The target is a fibronectin type-III domain-containing protein from an Acidobacteriota bacterium, and the sequence used here may be a single domain of it.

Target sequence: MSRVDQGKSGELLVKVTPVQRARHYEIRYGALGTGGTPATTFGSTAIASAQKAASVDNLTPGTTYTFQVRAYGKLGFTEWSNPVQRMCI

The binding site is a stretch of β-sheet with its adjoining loops, and the binder is a nanobody (VHH) of 117 residues.

Starting nanobody: QVQLAESGGGLVQPGGSLRLSCSASGGSSNFYYVGWYRQAPGKQRELVASIFSVERDDTNYADSVKGRFTISRDNVEKRVYLEMNNLKPEDTAVYYCNASGDGADYWGQGTQVTVSS

Computed backbone of the complex, before any changes:
């Protein structure tokens, strides 16, 4: 499970819940459409550790983003997490 | 649209060697993850080897291939290789290249590797 907090304007901070034996984590995010319609395009980033929140910047204030995380380990990637939504300010 | 292409598969005798290559076309991509997977008939697809490049390269191998297979990356030619040595009949499978980055996840069409006398 992941938490998303507000950073500086245009920046959201993704706190990833550590998974035992994970080697890396991949975060994907997408802007919700007009009227809250599901995101259709996604950006992504990867982090080597869940100790610090991952910064996702260059986001549009006033836009709601959905975030998902998957862990990468010995056998490959886990499934994507349940989405978490946060409006960027 | 980015497409991945595998090459280097074929028929080889036990103990032999092959080198698989994965290349991307249809755009420029700096994928932070490339992995080789294989699927034998009637079995689930399994991770064979991967390279994750966030701050530095991190390679990962299935136990069944450690010491025999080596994954490597050529950033100049934008290719990823899988060197397969001391091949065994149980390595027979379709091998797929998988890449992740830039918000998308890509798979190649697969290349057949057959290890038989």
């Amino acid at each position: 499970m992941s938490r998303v907090d507000q950073g500086k304007s245009g920046e959201l901070l993704v706190k990833v819940t550590p998974v035992q034996r994970a080697r890396h984590y991949e975060i994907r995010y997408g802007a919700l459409g007009t009227g809250g319609t599901p995101a259709t395009t996604f950006g992504s980033t990867a982090i080597a550790s869940a100790q610090k929140a991952a910064s996702v910047d260059n986001l549009t204030p006033g836009t709601t983003y959905t975030f998902q995380v998957r862990a990468y380990g010995k056998l490959g990637f886990t499934e994507w997490s349940n989405p978490v939504q946060r409006m960027c300010i | 649209q980015v497409q991945l292409a595998e090459s280097g598969g074929g028929l080889v005798q036990p103990g032999g060697s092959l080198r698989l290559s994965c290349s991307a076309s249809g755009g420029s991509s700096n994928f932070y993850y490339v992995g080789w997977y294989r699927q034998a008939p009637g079995k689930q697809r399994e991770l064979v080897a991967s390279i994750f490049s966030v701050e530095r390269d991190d390679t990962n191998y299935a136990d069944s291939v450690k010491g025999r297979f080596t994954i490597s990356r050529d950033n100049v030619e934008k290719r990823v290789y899988l060197e397969m040595n001391n091949l065994k009949p149980e390595d027979t499978a379709v091998y797929y290249c998988n890449a992740s980055g830039d918000g998308a996840d890509y798979w190649g069409q697969g290349t057949q590797v057959t290890v038989s006398s």

Residues are numbered sequentially along each chain, without an antibody numbering scheme. All structures and binding outcomes here are computational estimates, and none has been measured.

The target's strands contribute R23, H24, E26, G43 through I47, R70 and Y72 to the site, and its loops add F42, A48 and G73 through F77. In the starting model, the nanobody's Y32 and Y33 in CDR1 and F52 and V54 in CDR2 rest on this surface. Binder residues D58, D63 and D105 form salt bridges with target R23, K74 and R70, respectively, while the framework around binder N60 meets the target loop bearing K74. Each mutant is made from the best design so far, called the template, and is compared with it.

Engagement of the target by the F52Y+D105R mutant is predicted to fall sharply. In the template, binder F52 sits among target H24, A46, Y72 and F77, and D105 in CDR3 pairs with target R70. The mutant yields no reliable model of the complex, so its contacts are unknown. Arginine would put a positive charge beside R70, and tyrosine would add a hydroxyl to a largely nonpolar contact, but the two effects cannot be separated. The starting design remains the template.

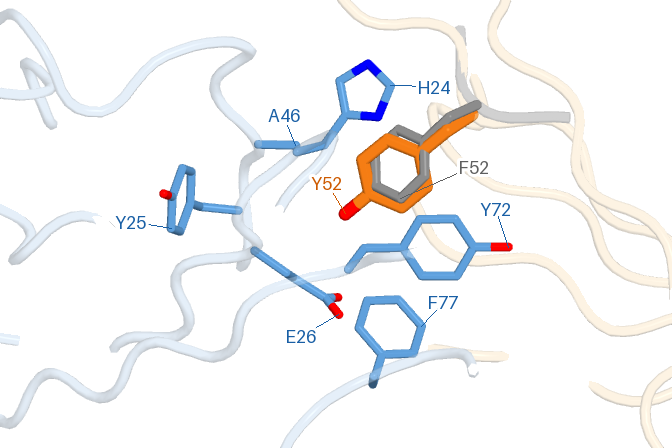
Binder mutation F52Y is shown with target H24, Y25, E26, A46, Y72 and F77, the old side chain in gray, the new in orange and the target residues in blue. Here and below, any dashes link polar atoms that lie close in one sampled model; the discussion ignores those that don't recur across predictions.

Following T59N, the nanobody is expected to bind more weakly. T59, in CDR2, hydrogen bonds to target R23 through its backbone, which asparagine could in principle also do. The mutant cannot be placed on the target with confidence, and the known contacts do not explain the loss. Threonine stays.

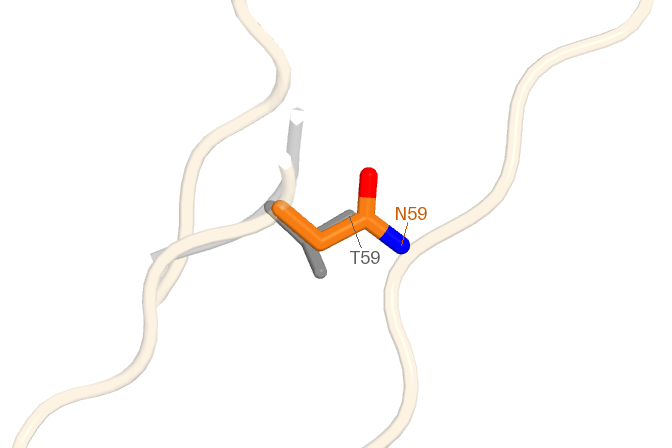
Binder mutation T59N is shown, with no target residue near enough to be drawn.

The D102N mutant, set against the template, is computed to be a roughly equivalent binder. D102, in CDR3, only grazes target F42 and S44. N102 gains a backbone hydrogen bond to S44, while binder N60 loses its bond to the backbone of target G73. The gain and loss may offset each other, and the mutation is not adopted.

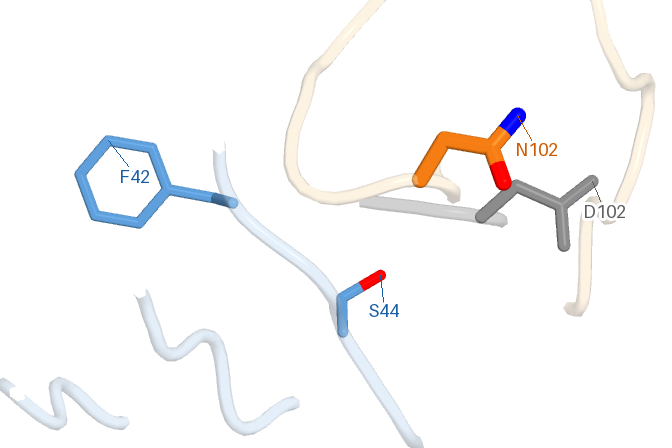
Binder mutation D102N is shown beside target F42 and S44.

With F52W in place, the nanobody is predicted to bind less readily. Tryptophan keeps the position aromatic, but its double ring may be too large for the space that phenylalanine fills among target H24, A46, Y72 and F77. No dependable bound structure emerges to check this inference, and the template keeps F52.

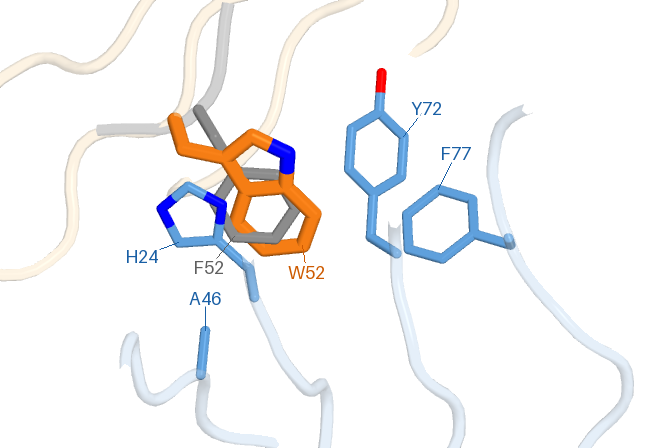
Binder mutation F52W is shown among target H24, A46, Y72 and F77.

Modelled engagement by the D58F mutant drops steeply. D58, in CDR2, forms a salt bridge with target R23 and lies against H24. Phenylalanine is bulkier and uncharged, so the loss of that ion pair is a likely cause, although the mutant's position on the target is uncertain. The mutation is discarded.

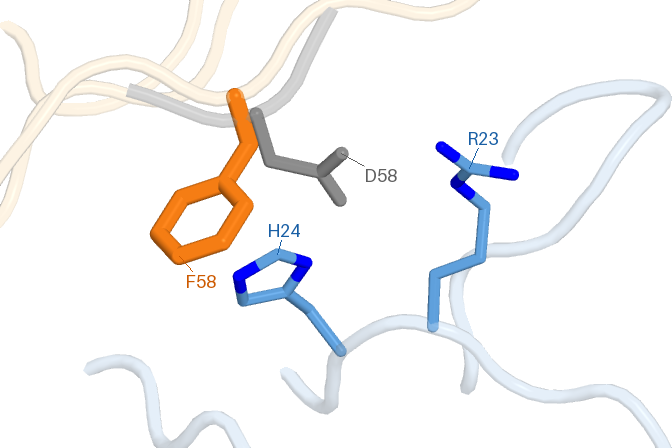
Binder mutation D58F is overlaid on the template's pose, next to target R23 and H24.

After D58Y+G101S, predicted binding is much weaker, and again no trustworthy complex is obtained. Tyrosine, like phenylalanine, removes the negative charge facing target R23. G101, in CDR3, has only marginal contact with target S44, though serine could restrict the loop's shape. The resemblance to D58F suggests that the change at position 58 is enough to explain the result, but the effect of G101S is unknown. Neither is kept.

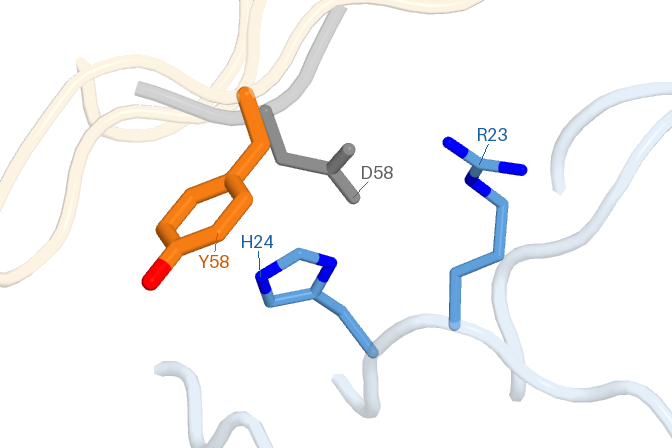
Binder mutation D58Y is superimposed on the template's pose, with target R23 and H24.

Compared with the template, the S100V mutant is a stronger predicted binder. S100, in CDR3, hydrogen bonds to target E26, whereas valine gives up that bond and packs against target F77. A hydrogen bond at an interface must compete with water and may yield little net energy, so covering an aromatic ring with a small hydrophobic side chain is plausibly the better exchange. The S100V mutant becomes the template.

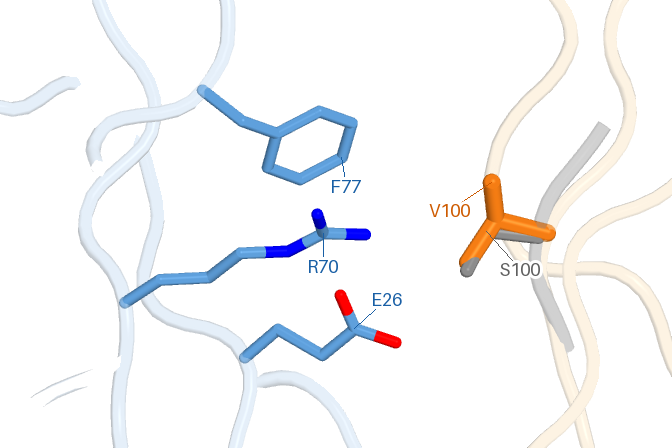
Binder mutation S100V is shown with target E26, R70 and F77.

Carrying Y33H+D102N, the nanobody is expected to bind less readily. H33 touches target Y72 and F77 as tyrosine does, and N102 keeps the backbone hydrogen bond to target S44 that D102 makes in this template. The differences appear elsewhere: binder F52 loses contact with Y72 and F77, binder V54 leaves target H24, and binder D105 approaches the like charge of target E26. The smaller, more polar histidine may support the neighboring packing less well, but D102N may also contribute. The template is unchanged.

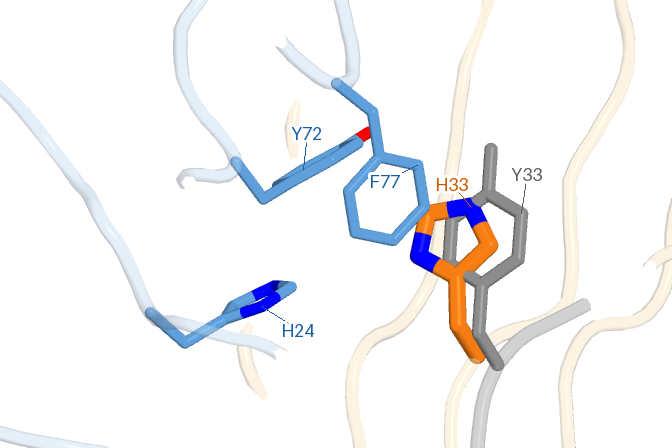
Binder mutation Y33H is shown with target H24, Y72 and F77.

Engagement by the Y33F mutant is computed to strengthen. Phenylalanine lies against target Y72 and F77 just as tyrosine does, so the contacts alone do not account for the gain. The tyrosine hydroxyl makes no hydrogen bond to the target, and removing it may lower the cost of burying the ring. Y33F joins S100V in the template.

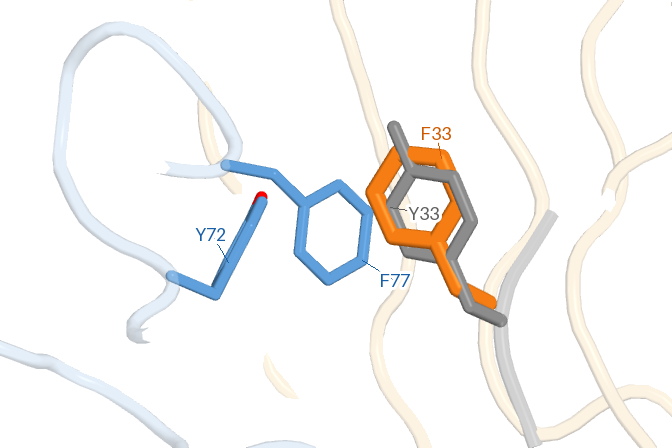
Binder mutation Y33F is shown beside target Y72 and F77.

Following T59N+D102N, the nanobody is modelled as binding more weakly. N59 preserves the backbone hydrogen bond to target R23, but N102 loses the one to target S44 and merely brushes F42 and S44. Binder V54 also parts from target H24, while binder L47 gains contact with target Y72. Either mutation could be responsible, and both are dropped.

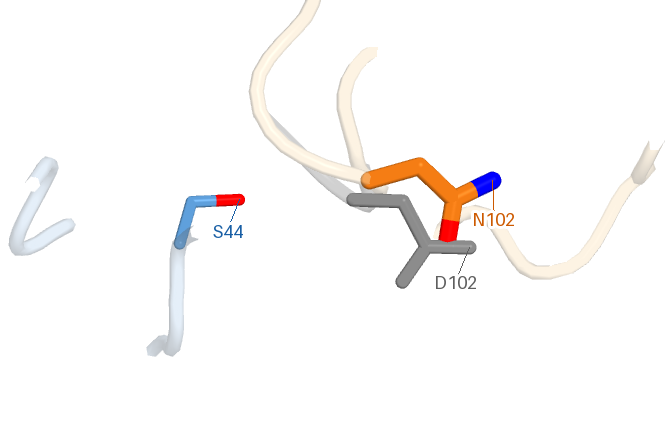
Binder mutation D102N, from the T59N+D102N pair, is shown with target S44.

The Y32L+S50R mutant is predicted to be a far weaker binder than the template. Binder Y32 hydrogen bonds to target E26 and S44 and lies across E26, T45 and A46, while S50 in CDR2 hydrogen bonds to target Y72. A leucine side chain cannot form hydrogen bonds, and arginine needs much more room than serine. Either change could disrupt the interface, but there is no convincing bound model to tell them apart. The template stands.

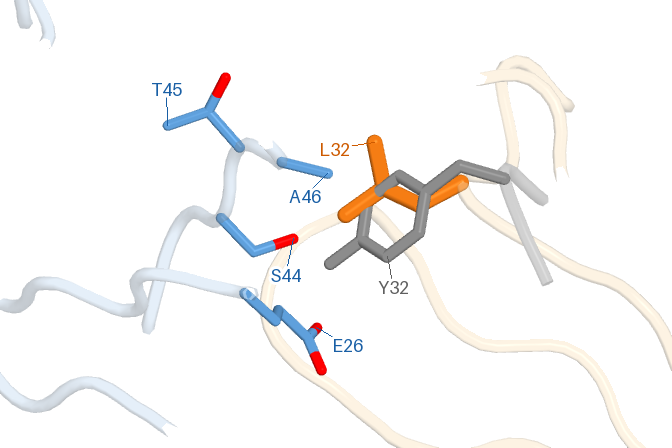
Binder mutation Y32L is shown with target E26, S44, T45 and A46.

With D102N alone, the nanobody is now expected to bind less readily. The backbone hydrogen bond from D102 to target S44 gives way to slight contact with F42 and S44. In the starting design the same mutation gains this bond and is about neutral, which suggests that the side chain acts indirectly, through the shape of CDR3. A mutation's effect can thus depend on the sequence around it. D102 is retained.

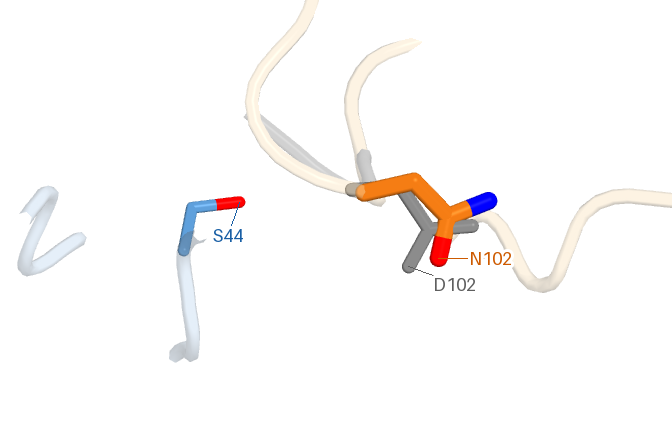
The single binder mutation D102N is shown beside target S44.

Predicted engagement by the F52I+G103D mutant wanes severely, and its placement on the target is unresolved. Isoleucine branches close to the backbone and may fit poorly where F52 meets target H24, A46, Y72 and F77. G103, in CDR3, bonds through its backbone to target S44, and aspartate would add bulk and charge at that close approach. The loss cannot be assigned to either mutation alone, and neither is carried forward.

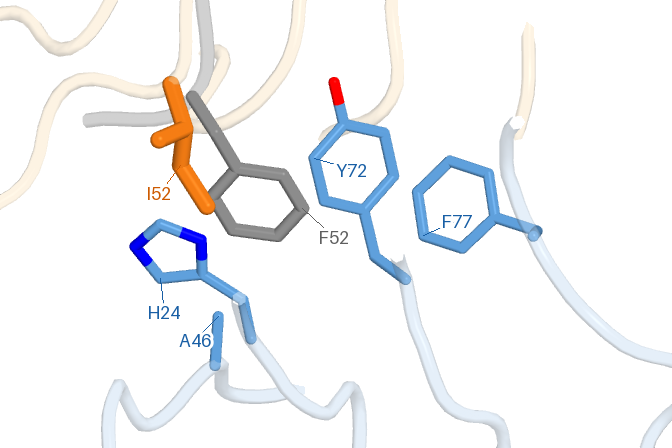
Binder mutation F52I is overlaid on the template's pose, among target H24, A46, Y72 and F77.

After S50G+F52M, the nanobody is predicted to bind more strongly. G50 gives up serine's hydrogen bond to target Y72 and scarcely reaches that residue. M52 keeps the packing with target H24, Y72 and F77 but not A46, and binder D105 comes near the like charge of target E26. These contacts offer no obvious reason for a gain. One possibility is that flexible methionine adapts well to the rings while glycine makes room nearby. Both mutations enter the template.

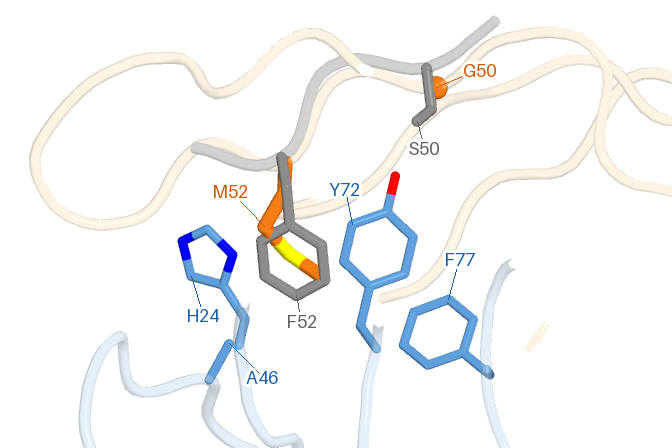
Binder mutations S50G+F52M are shown with target H24, A46, Y72 and F77.

Set against this template, the G103S+D105Q mutant is computed to be a much weaker binder. S103 loses the backbone hydrogen bond to target S44 and only skims F42, G43 and S44. Q105 removes the like charge near target E26, but also the salt bridge to R70. The disturbance spreads, as binder Y32 stops packing against S44 and binder V100 leaves target F77. CDR3 appears to lose its anchoring, though each mutation's share is unknown. Both are rejected.

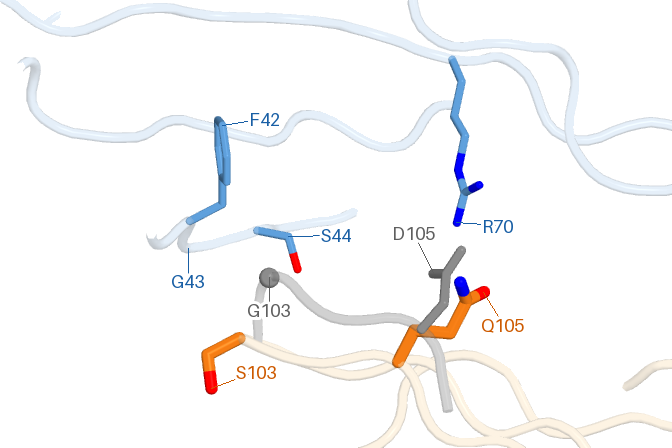
Binder mutations G103S+D105Q are shown with target F42, G43, S44 and R70.

Bearing G50S+D105E, the nanobody is expected to bind less readily. E105 keeps the salt bridge to target R70 and is no longer close to E26. The restored S50 regains its hydrogen bond to target Y72, but binder N60 loses its own bond to Y72, and binder V100 loses contact with target F77. These losses may outweigh the recovered bond, and the template is kept.

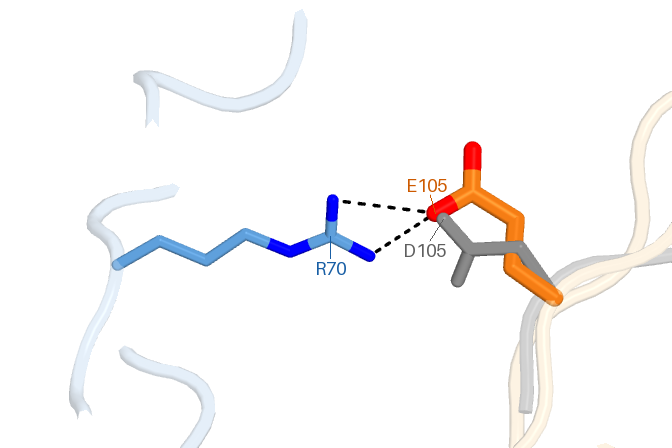
Binder mutation D105E, from the G50S+D105E pair, is shown with target R70.

Modelled engagement by the D105E mutant persists essentially unchanged. Glutamate maintains the salt bridge with target R70 and avoids aspartate's proximity to target E26, so that proximity seems to cost little. The result also points to G50S as the likely liability in the preceding pair, at least alongside M52 and E105. D105E is not adopted.

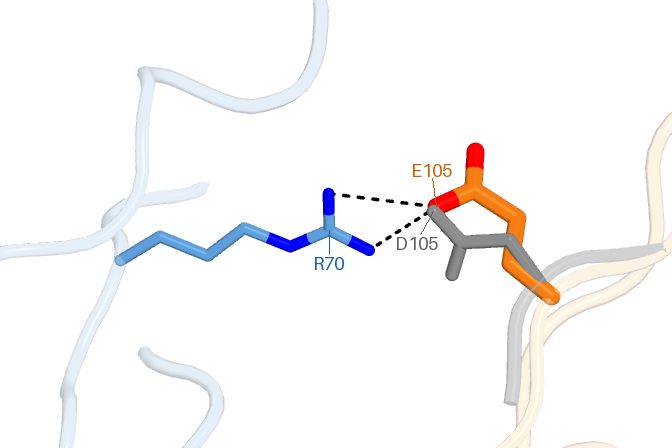
The single binder mutation D105E is shown beside target R70.

The best design overall is therefore Y33F+S50G+F52M+S100V. It is predicted to bind far better than the starting nanobody, and its interface is modelled with confidence.

Final nanobody: QVQLAESGGGLVQPGGSLRLSCSASGGSSNFYFVGWYRQAPGKQRELVAGIMSVERDDTNYADSVKGRFTISRDNVEKRVYLEMNNLKPEDTAVYYCNAVGDGADYWGQGTQVTVSS

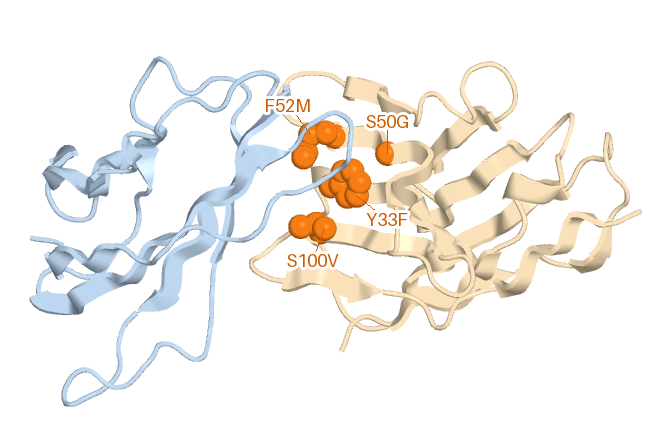
The whole final complex is shown with the target in pale blue, the binder in pale orange and the side chains that differ from the start as orange spheres.

For this target, the predictions favor nonpolar side chains of suitable size over the patch formed by target H24, Y72 and F77. The binder supplies phenylalanine at 33, valine at 100 and methionine at 52, the last together with glycine at 50. Tryptophan at 52 is disfavored. Tyrosine or isoleucine at 52, histidine at 33 and arginine at 50 also appear in weaker predicted binders, although only in company with another mutation.

Around that patch, the predictions favor keeping acidic residues opposite the target's arginines: aspartate at binder 58 for R23, and aspartate or glutamate at binder 105 for R70. They also favor retaining binder Y32 for its hydrogen bonds to target E26 and S44, D102 and G103 for their backbone bonds to S44, and T59 for reasons the contacts leave open. Binder L47, V54, N60, Y61 and D63 complete the modelled interface, but their preferences are untested. The changes to avoid most are those found in the largest predicted losses, which remove the negative charge at 58 or 105 or, as part of a pair, replace Y32 or give position 103 a side chain.